A glycine in a surface loop, with no side chain to cover its backbone, is the most distinctive residue of this site on the recQ-mediated genome instability protein 2-like protein from Haliotis. Nearby lie a strand and a helix that mixes hydrophobic and acidic side chains.

The target sequence is: MNILDLPSTKLLVSDLQHCVKSPDVINPNVKSVNWEMKVLGRKKLFGCVWVQGLVVQKTENGDEIVLDDGTGTVRIVGCDKVPPACPRVKPGQYVMVIGVMTAGGPEPTVRGIKIQDLSGCMIAESMWMLEVIDCADT

The starting design, a 66-residue minibinder, is: PEKLEIEIKPVRLANGEERMRVRLYNEDGYVLGAIMPPIDNEEEALEQAKIIGAAMVEGYRFIRNR

Modelled complex:
Amino acid sequence: MNILDLPSTKLLVSDLQHCVKSPDVINPNVKSVNWEMKVLGRKKLFGCVWVQGLVVQKTENGDEIVLDDGTGTVRIVGCDKVPPACPRVKPGQYVMVIGVMTAGGPEPTVRGIKIQDLSGCMIAESMWMLEVIDCADT
Amino acid sequence: PEKLEIEIKPVRLANGEERMRVRLYNEDGYVLGAIMPPIDNEEEALEQAKIIGAAMVEGYRFIRNR
């Protein structure tokens, strides 16, 4: 069982800025680095994250992009190794990224595992923050 | 009830353009929502904040109160 078999946690970029590495284990059968943070007063433990935002920067070789979801920016690395479900990500597109955190704090970083272009899906962009809150709510 | 605040603030983009940022906060300063991309001018930002900001607040309160 790999990290992609675990449920991904929907988070805002501002949530990633408050994450710290966790010694706790979500699934002892999956070797992964786990992270934790408090969302609305509750501790959330996660290994795989789901973020969505506008691409505001892309490196020339396509290995990194920067997403802005309105709460901050996050750097997505490893984009050149993601399968071609979204092979032409460029600035101005609205994308979904599933990946694993490699850095928290004021400059969060995520290694992308899945990237999907959601441009033209107005519902996805409009509903994203409510989906994050719904996922976190008690 | 939890107090929520909609903030409208000018921000300067990397290309030097000034836009209007709209965010929704709770009492602890947690960002609950935002309008993306930043809006071209203050008049449009105020108008969108009234409509979309109200929808964000209603959706948030519905989720928290279910």

At the outset, the binder's sheet meets the target loop at Gly70 and Thr71, while its helix and tail meet target Leu130, Ile133, Asp134 and Asp137. All structures and binding changes here are computed predictions, unconfirmed by measurement. Each mutant is compared with its parent, the best design so far, and only a predicted improvement is carried forward. Substitutions are always in the binder.

## Positions 23 and 34

With Arg23 to Asn and Ala34 to Phe, does the binder become less sticky? Yes, it is predicted to be less sticky.

The parent's Arg23 hydrogen-bonds to the backbone of target Gly70 and Thr71, and its Ala34 rests against target Gly70 and Met129. Asparagine may be too short and phenylalanine too bulky, but the mutant cannot be placed reliably, and neither substitution is tested alone.

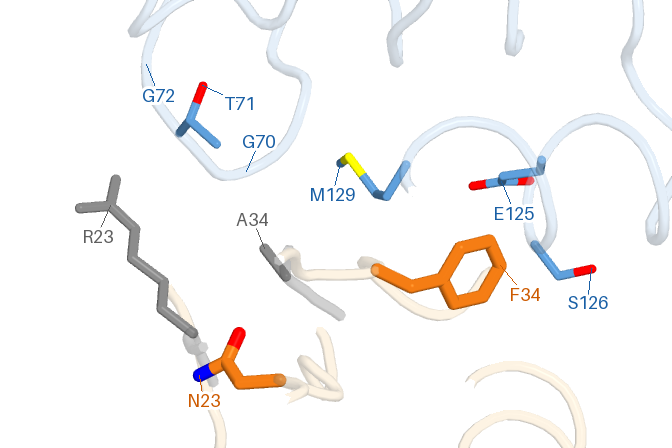
Arg23 to Asn and Ala34 to Phe, with old side chains gray, new ones orange, and target residues including Gly70, Thr71 and Met129 blue. The close-ups each come from a single predicted structure, whose polar contacts are dashed; the text follows the consensus of the predictions, so the two can differ.

## Positions 32 and 56

Do Leu32 to Tyr and Met56 to Ile help or hurt? They are predicted to hurt.

The parent's strand residue Leu32 grazes target Met129 and Ile133, and its helix residue Met56 grazes target Leu130. A larger ring or a branched side chain might fit poorly here, but no dependable model of the complex emerges to show why.

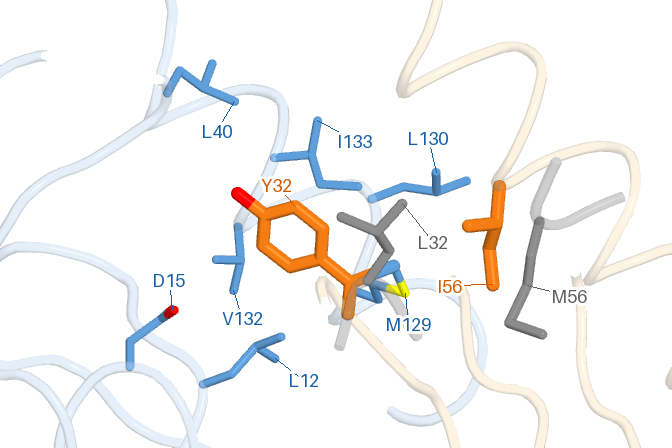
Leu32 to Tyr and Met56 to Ile, with target Met129, Leu130 and Ile133.

## Position 63

Should the Ile63 to Arg mutant bind worse than the parent? No, it is expected to bind better, and it becomes the parent.

On the binder's helix, Ile63 lies against target Leu130, Ile133, Asp134 and Asp137. Arginine instead meets target Ala136, while binder Ile52 gains contact with target Leu130. A positive charge plausibly suits this acidic helix, although the arginine forms no salt bridge in this model.

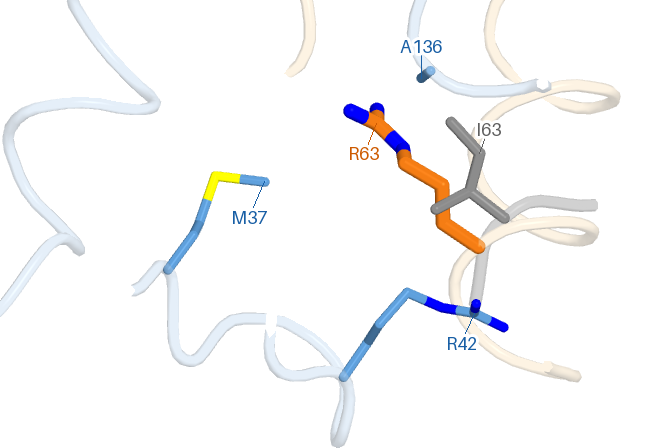
Ile63 to Arg, with the old binder laid onto the new pose beside target Met37, Arg42 and Ala136.

## Position 14

What does Ala14 to Leu do to complex formation? It is predicted to disfavor it strongly.

Binder Ala14 sits in a loop with no lasting target contact, and the mutant's placement is uncertain. The contacts do not explain the loss.

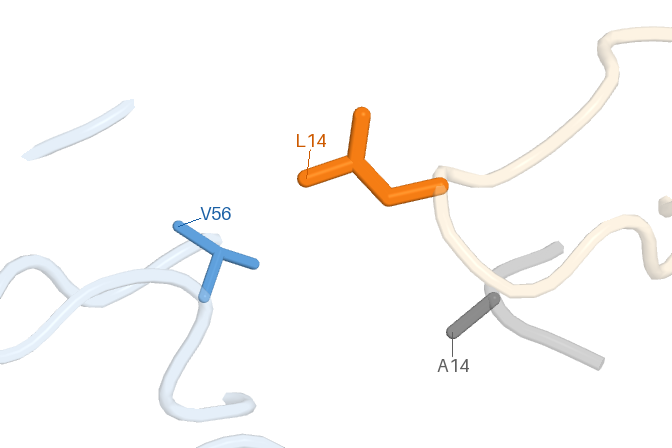
Ala14 to Leu, laid onto the parent's pose near target Val56.

## Position 40

Does the Asp40 to Glu mutant outperform the parent at binding? No, it is predicted to underperform badly.

This binder loop residue has no stable partner on the target, and glutamate keeps its charge while adding one carbon. The mutant finds no convincing binding position, for reasons that remain unclear.

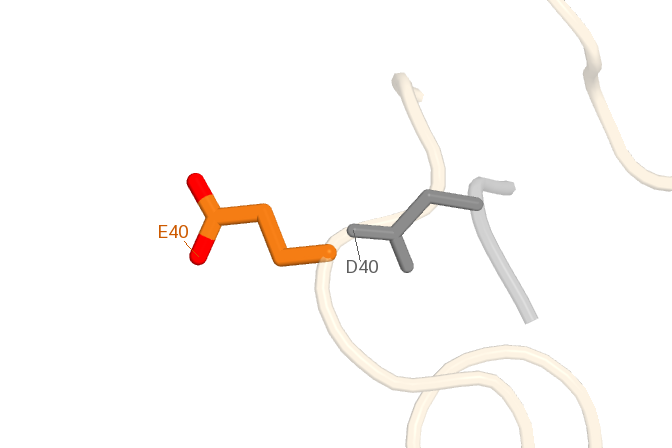
Asp40 to Glu, with no target residue close enough to draw.

## Positions 31 and 37

Is Val31 to Leu with Pro37 to Phe worth pursuing? Yes, this mutant is predicted to bind far better, and both substitutions join Arg63 in the parent.

In the binder's loop, Leu31 still leans on target Thr71 but loses valine's backbone hydrogen bond to target Ser14. In the adjoining strand, Phe37 gives up proline's contact with target Glu125. The binder shifts, bringing its Leu13 against target Val56 and its Ala14 against target Val56 and Gln57. Meanwhile, binder Tyr30, Met36 and Ile52 leave target His18, Glu125 and Leu130, respectively. The gain may come from this new seating on the target's strand, but neither substitution can be credited alone.

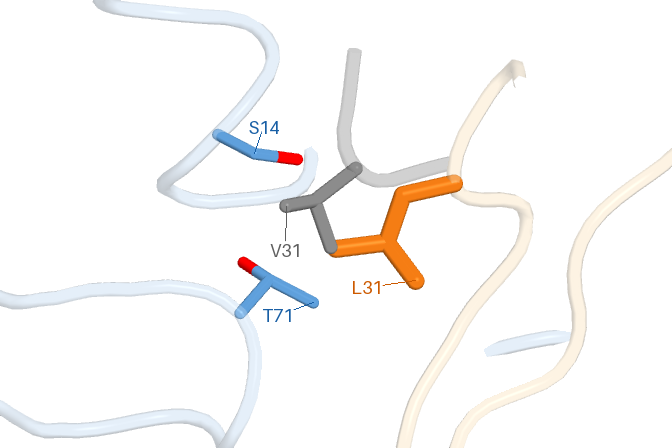
Val31 to Leu, with target Ser14 and Thr71.

## Position 14 again

With Ala14 to Leu on this parent, does the binder become less sticky? No, it is predicted to be about equally sticky.

Leucine rests on target Val56 and Gln57 just as alanine does. The same substitution is costly in the earlier parent, which suggests that tolerance depends on how the binder sits.

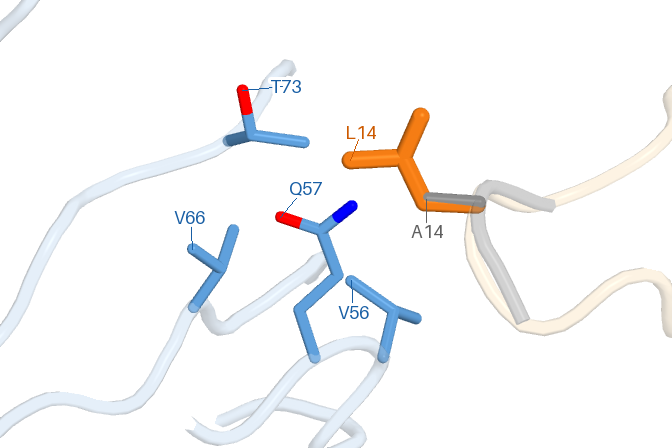
Ala14 to Leu, with target Val56, Gln57, Val66 and Thr73.

## Positions 21 and 30

Do Arg21 to Glu and Tyr30 to Phe help or hurt? They are predicted to hurt greatly.

Binder strand position 21 still touches target Gly70 after the charge reversal. Binder Tyr30 hydrogen-bonds to target Asp15 and contacts target Leu40, whereas phenylalanine holds neither. The missing hydroxyl, a new negative charge near an acidic target loop, or both could be responsible.

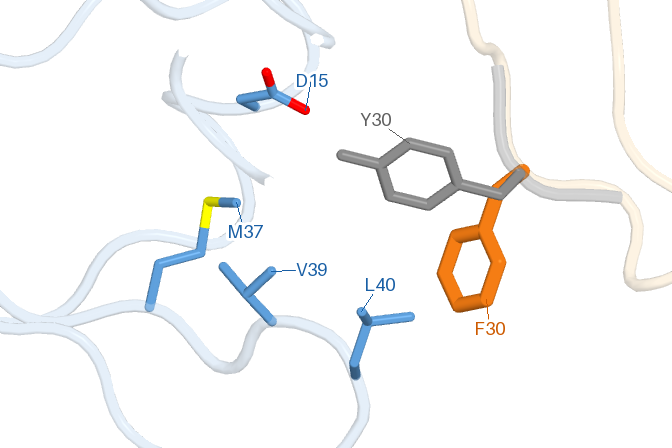
Tyr30 to Phe, with target Asp15 and Leu40.

## Position 33

How does Gly33 to His affect complex formation? It is predicted to disfavor it strongly.

This binder strand glycine only brushes target Leu12, Thr71 and Met129. Histidine presses on that methionine, but binder Leu24 loses contact with it, and binder Ile35 leaves target Ser126. The added bulk probably wedges the sheet away from the target's helix.

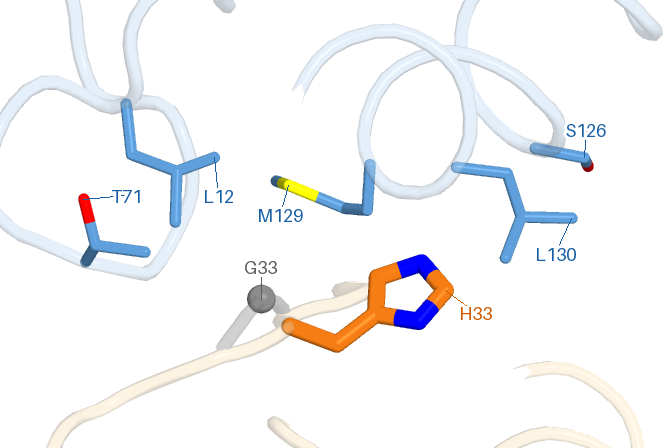
Gly33 to His, with target Leu12, Thr71, Ser126 and Met129.

## Glycine at 14

Does the Ala14 to Gly mutant outperform the parent? No, they are predicted to bind alike.

Without its methyl group, the residue only skims target Val56 and Gln57, so alanine's packing there seems to contribute little.

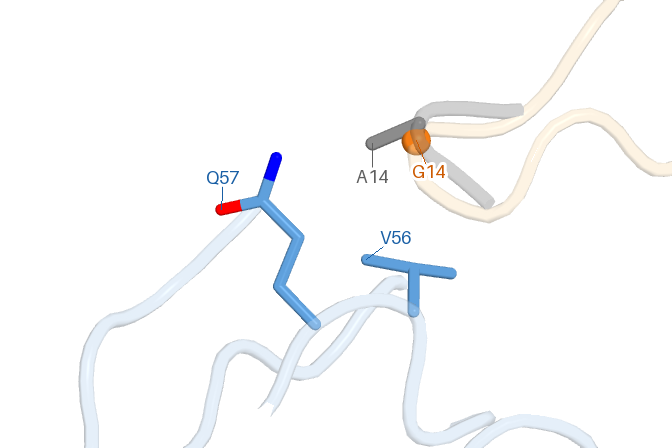
Ala14 to Gly, with target Val56 and Gln57.

## Positions 14 and 60

Is Ala14 to Ser with Tyr60 to Leu worth pursuing? No, its predicted binding is worse.

Serine loosens the contact with target Val56 and Gln57. On the binder's helix, leucine still meets target Ile133, but binder Arg64 and Arg66 lose their salt bridges to target Asp137 and Asp134. The tyrosine may help position the helix end, though its effect is not isolated.

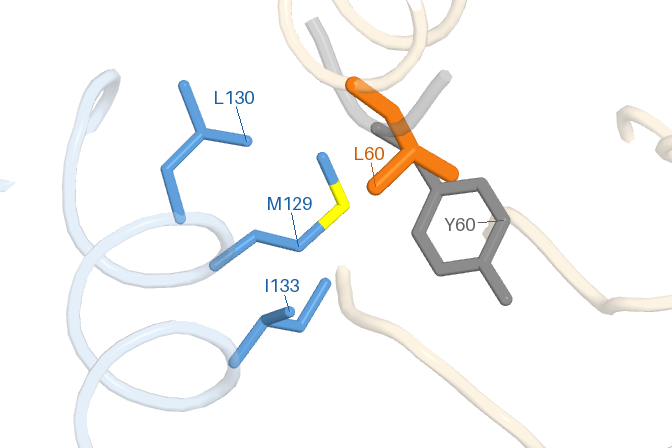
Tyr60 to Leu, with target Met129, Leu130 and Ile133.

## Position 59

With Gly59 to Gln, does the binder become less sticky? No, its computed stickiness is about the same.

Glutamine reaches from the binder's helix onto target Leu130, which glycine hardly meets. Binder Arg19 gains a salt bridge to target Glu125, while binder Arg63 loses packing against target Asp134. These changes may cancel.

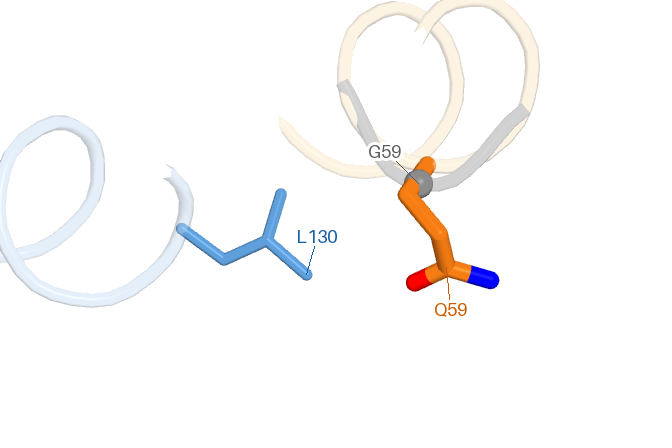
Gly59 to Gln, with target Leu130.

## Position 64

Does Arg64 to Lys help or hurt? Neither, according to the prediction.

Both side chains form a salt bridge from the binder's helix to target Asp137, so either positive group appears to serve.

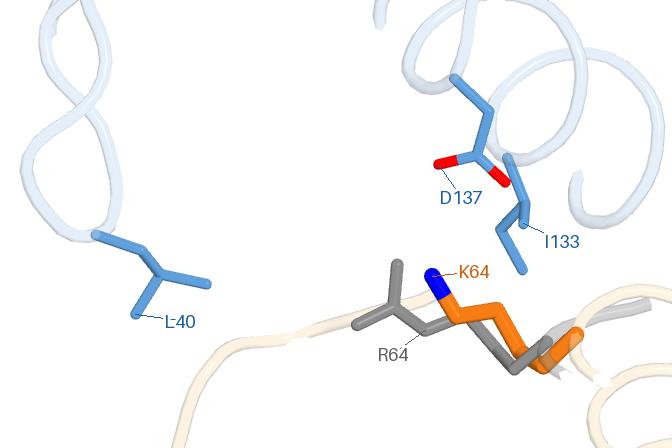
Arg64 to Lys, with target Leu40, Ile133 and Asp137.

## Positions 15 and 60

Should a mutant with Asn15 to Tyr and Tyr60 to Ile bind worse than the parent? Yes, it is expected to bind worse.

Binder Asn15 shares a backbone-to-backbone hydrogen bond with target Val56. Tyrosine loses that bond while spreading over target Val56, Pro91 and Gly92. Binder Ile60 keeps target Ile133 and adds target Met129, but binder Arg64 loses its bridge to target Asp137. Extra packing apparently fails to replace the polar bonds, and either substitution could be at fault.

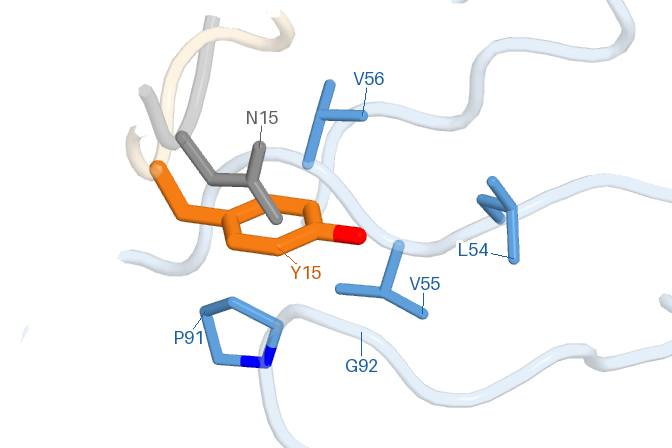
Asn15 to Tyr, with target Val56, Pro91 and Gly92.

## Position 19

What does Arg19 to Ile do to complex formation? It is predicted to disfavor it.

Arginine stretches from the binder's strand to target Leu54, and isoleucine loses this contact, although binder Met36 picks up target Leu54 and Asp69. Reach may matter here, as may positive charge near target Glu125.

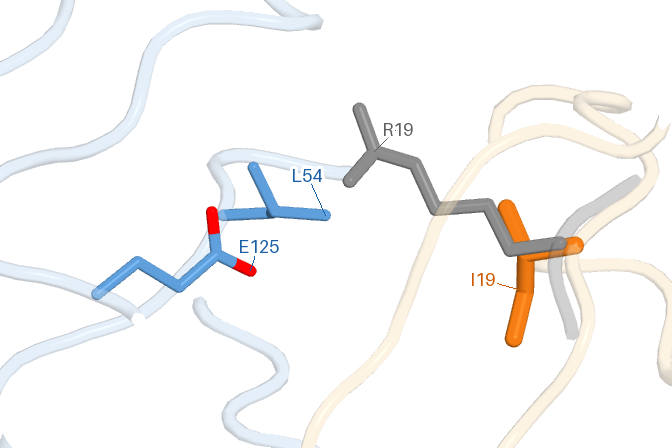
Arg19 to Ile, with target Leu54 and Glu125.

## Position 26

Does the Asn26 to Gln mutant outperform the parent? No, their modelled binding is similar.

Either amide in this binder loop only grazes target Leu40, so the extra length seems to offer nothing.

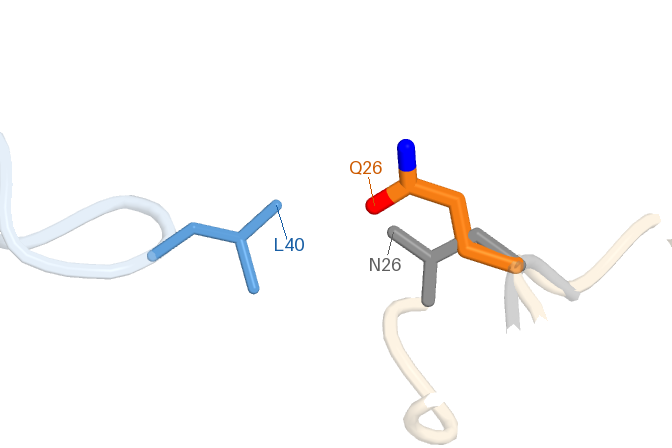
Asn26 to Gln, with target Leu40.

## Positions 32 and 60

Is Leu32 to Val with Tyr60 to Arg worth pursuing? No, it is predicted to bind far worse.

Of leucine's light contacts with target Leu12, Leu40, Met129 and Ile133, valine keeps only the first. Arginine loses tyrosine's hold on target Ile133. The binder shifts, parting its Leu24, Tyr30 and Arg63 from target Met129, Asp15 and Leu130, respectively. Together, a smaller side chain and a charged one probably cover this hydrophobic patch poorly.

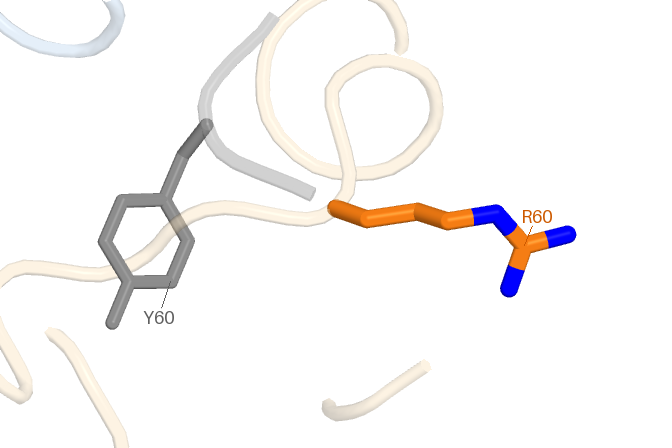
Tyr60 to Arg, with the old binder laid onto the new pose and no target residue close enough to draw.

## Position 63 again

With Arg63 to Asn, does the binder become less sticky? No, it is predicted to be about as sticky.

In this parent, arginine rests on target Leu130 and forms a salt bridge with target Asp134. Asparagine merely brushes these two and target Ile133 and Asp137. That bridge therefore seems dispensable, perhaps because binder Arg66 pairs with the same aspartate.

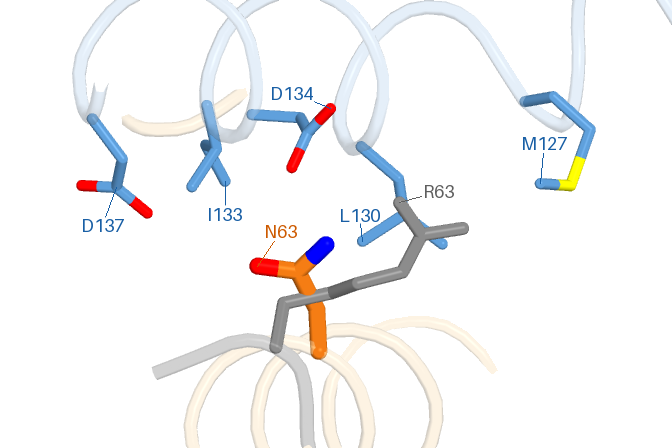
Arg63 to Asn, with target Leu130, Ile133, Asp134 and Asp137.

## What the predictions favor

The best design carries Val31 to Leu, Pro37 to Phe and Ile63 to Arg. It is predicted to bind far better than the start, with a confidently modelled interface.

Its sequence is: PEKLEIEIKPVRLANGEERMRVRLYNEDGYLLGAIMFPIDNEEEALEQAKIIGAAMVEGYRFRRNR

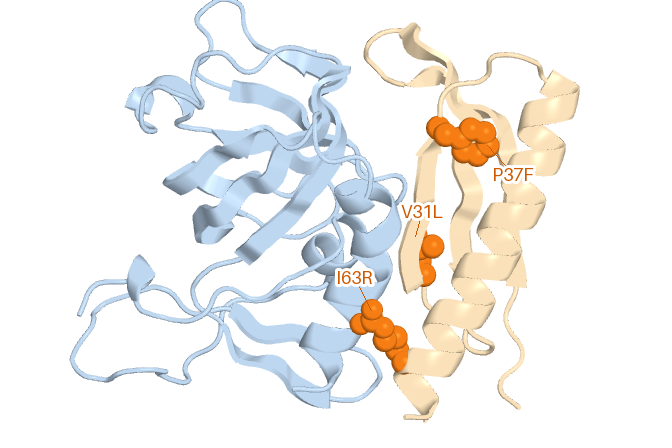
The final complex, with the target pale blue, the binder pale orange and side chains that differ from the start as orange spheres.

The predictions favor a binder whose sheet lies close over target Gly70 and Thr71. In this arrangement, binder Arg23 donates a hydrogen bond to the target backbone, positions 33 and 34 stay small, and Leu31 and Phe37 come as a pair. On the flanks, binder Tyr30 offers its hydroxyl to target Asp15, binder Asn15 pairs its backbone with target Val56, and the binder's long Arg19 reaches target Leu54. Along the target's helix, the favored design sets its Leu24, Met56 and aromatic Tyr60 against target Met129 and Ile133, with positive side chains at binder positions 64 and 66 facing target Asp137 and Asp134.

In the final pose, binder positions 14, 26, 59 and 63 tolerate the substitutions tried, and lysine serves at 64. The predictions argue against bulk at 33, isoleucine at 19 and, in an earlier parent, glutamate at 40. They also disfavor every mutant that replaces binder Asn15, Arg21, Arg23, Tyr30, Leu32, Ala34, Met56 or Tyr60, though that evidence comes only from paired substitutions.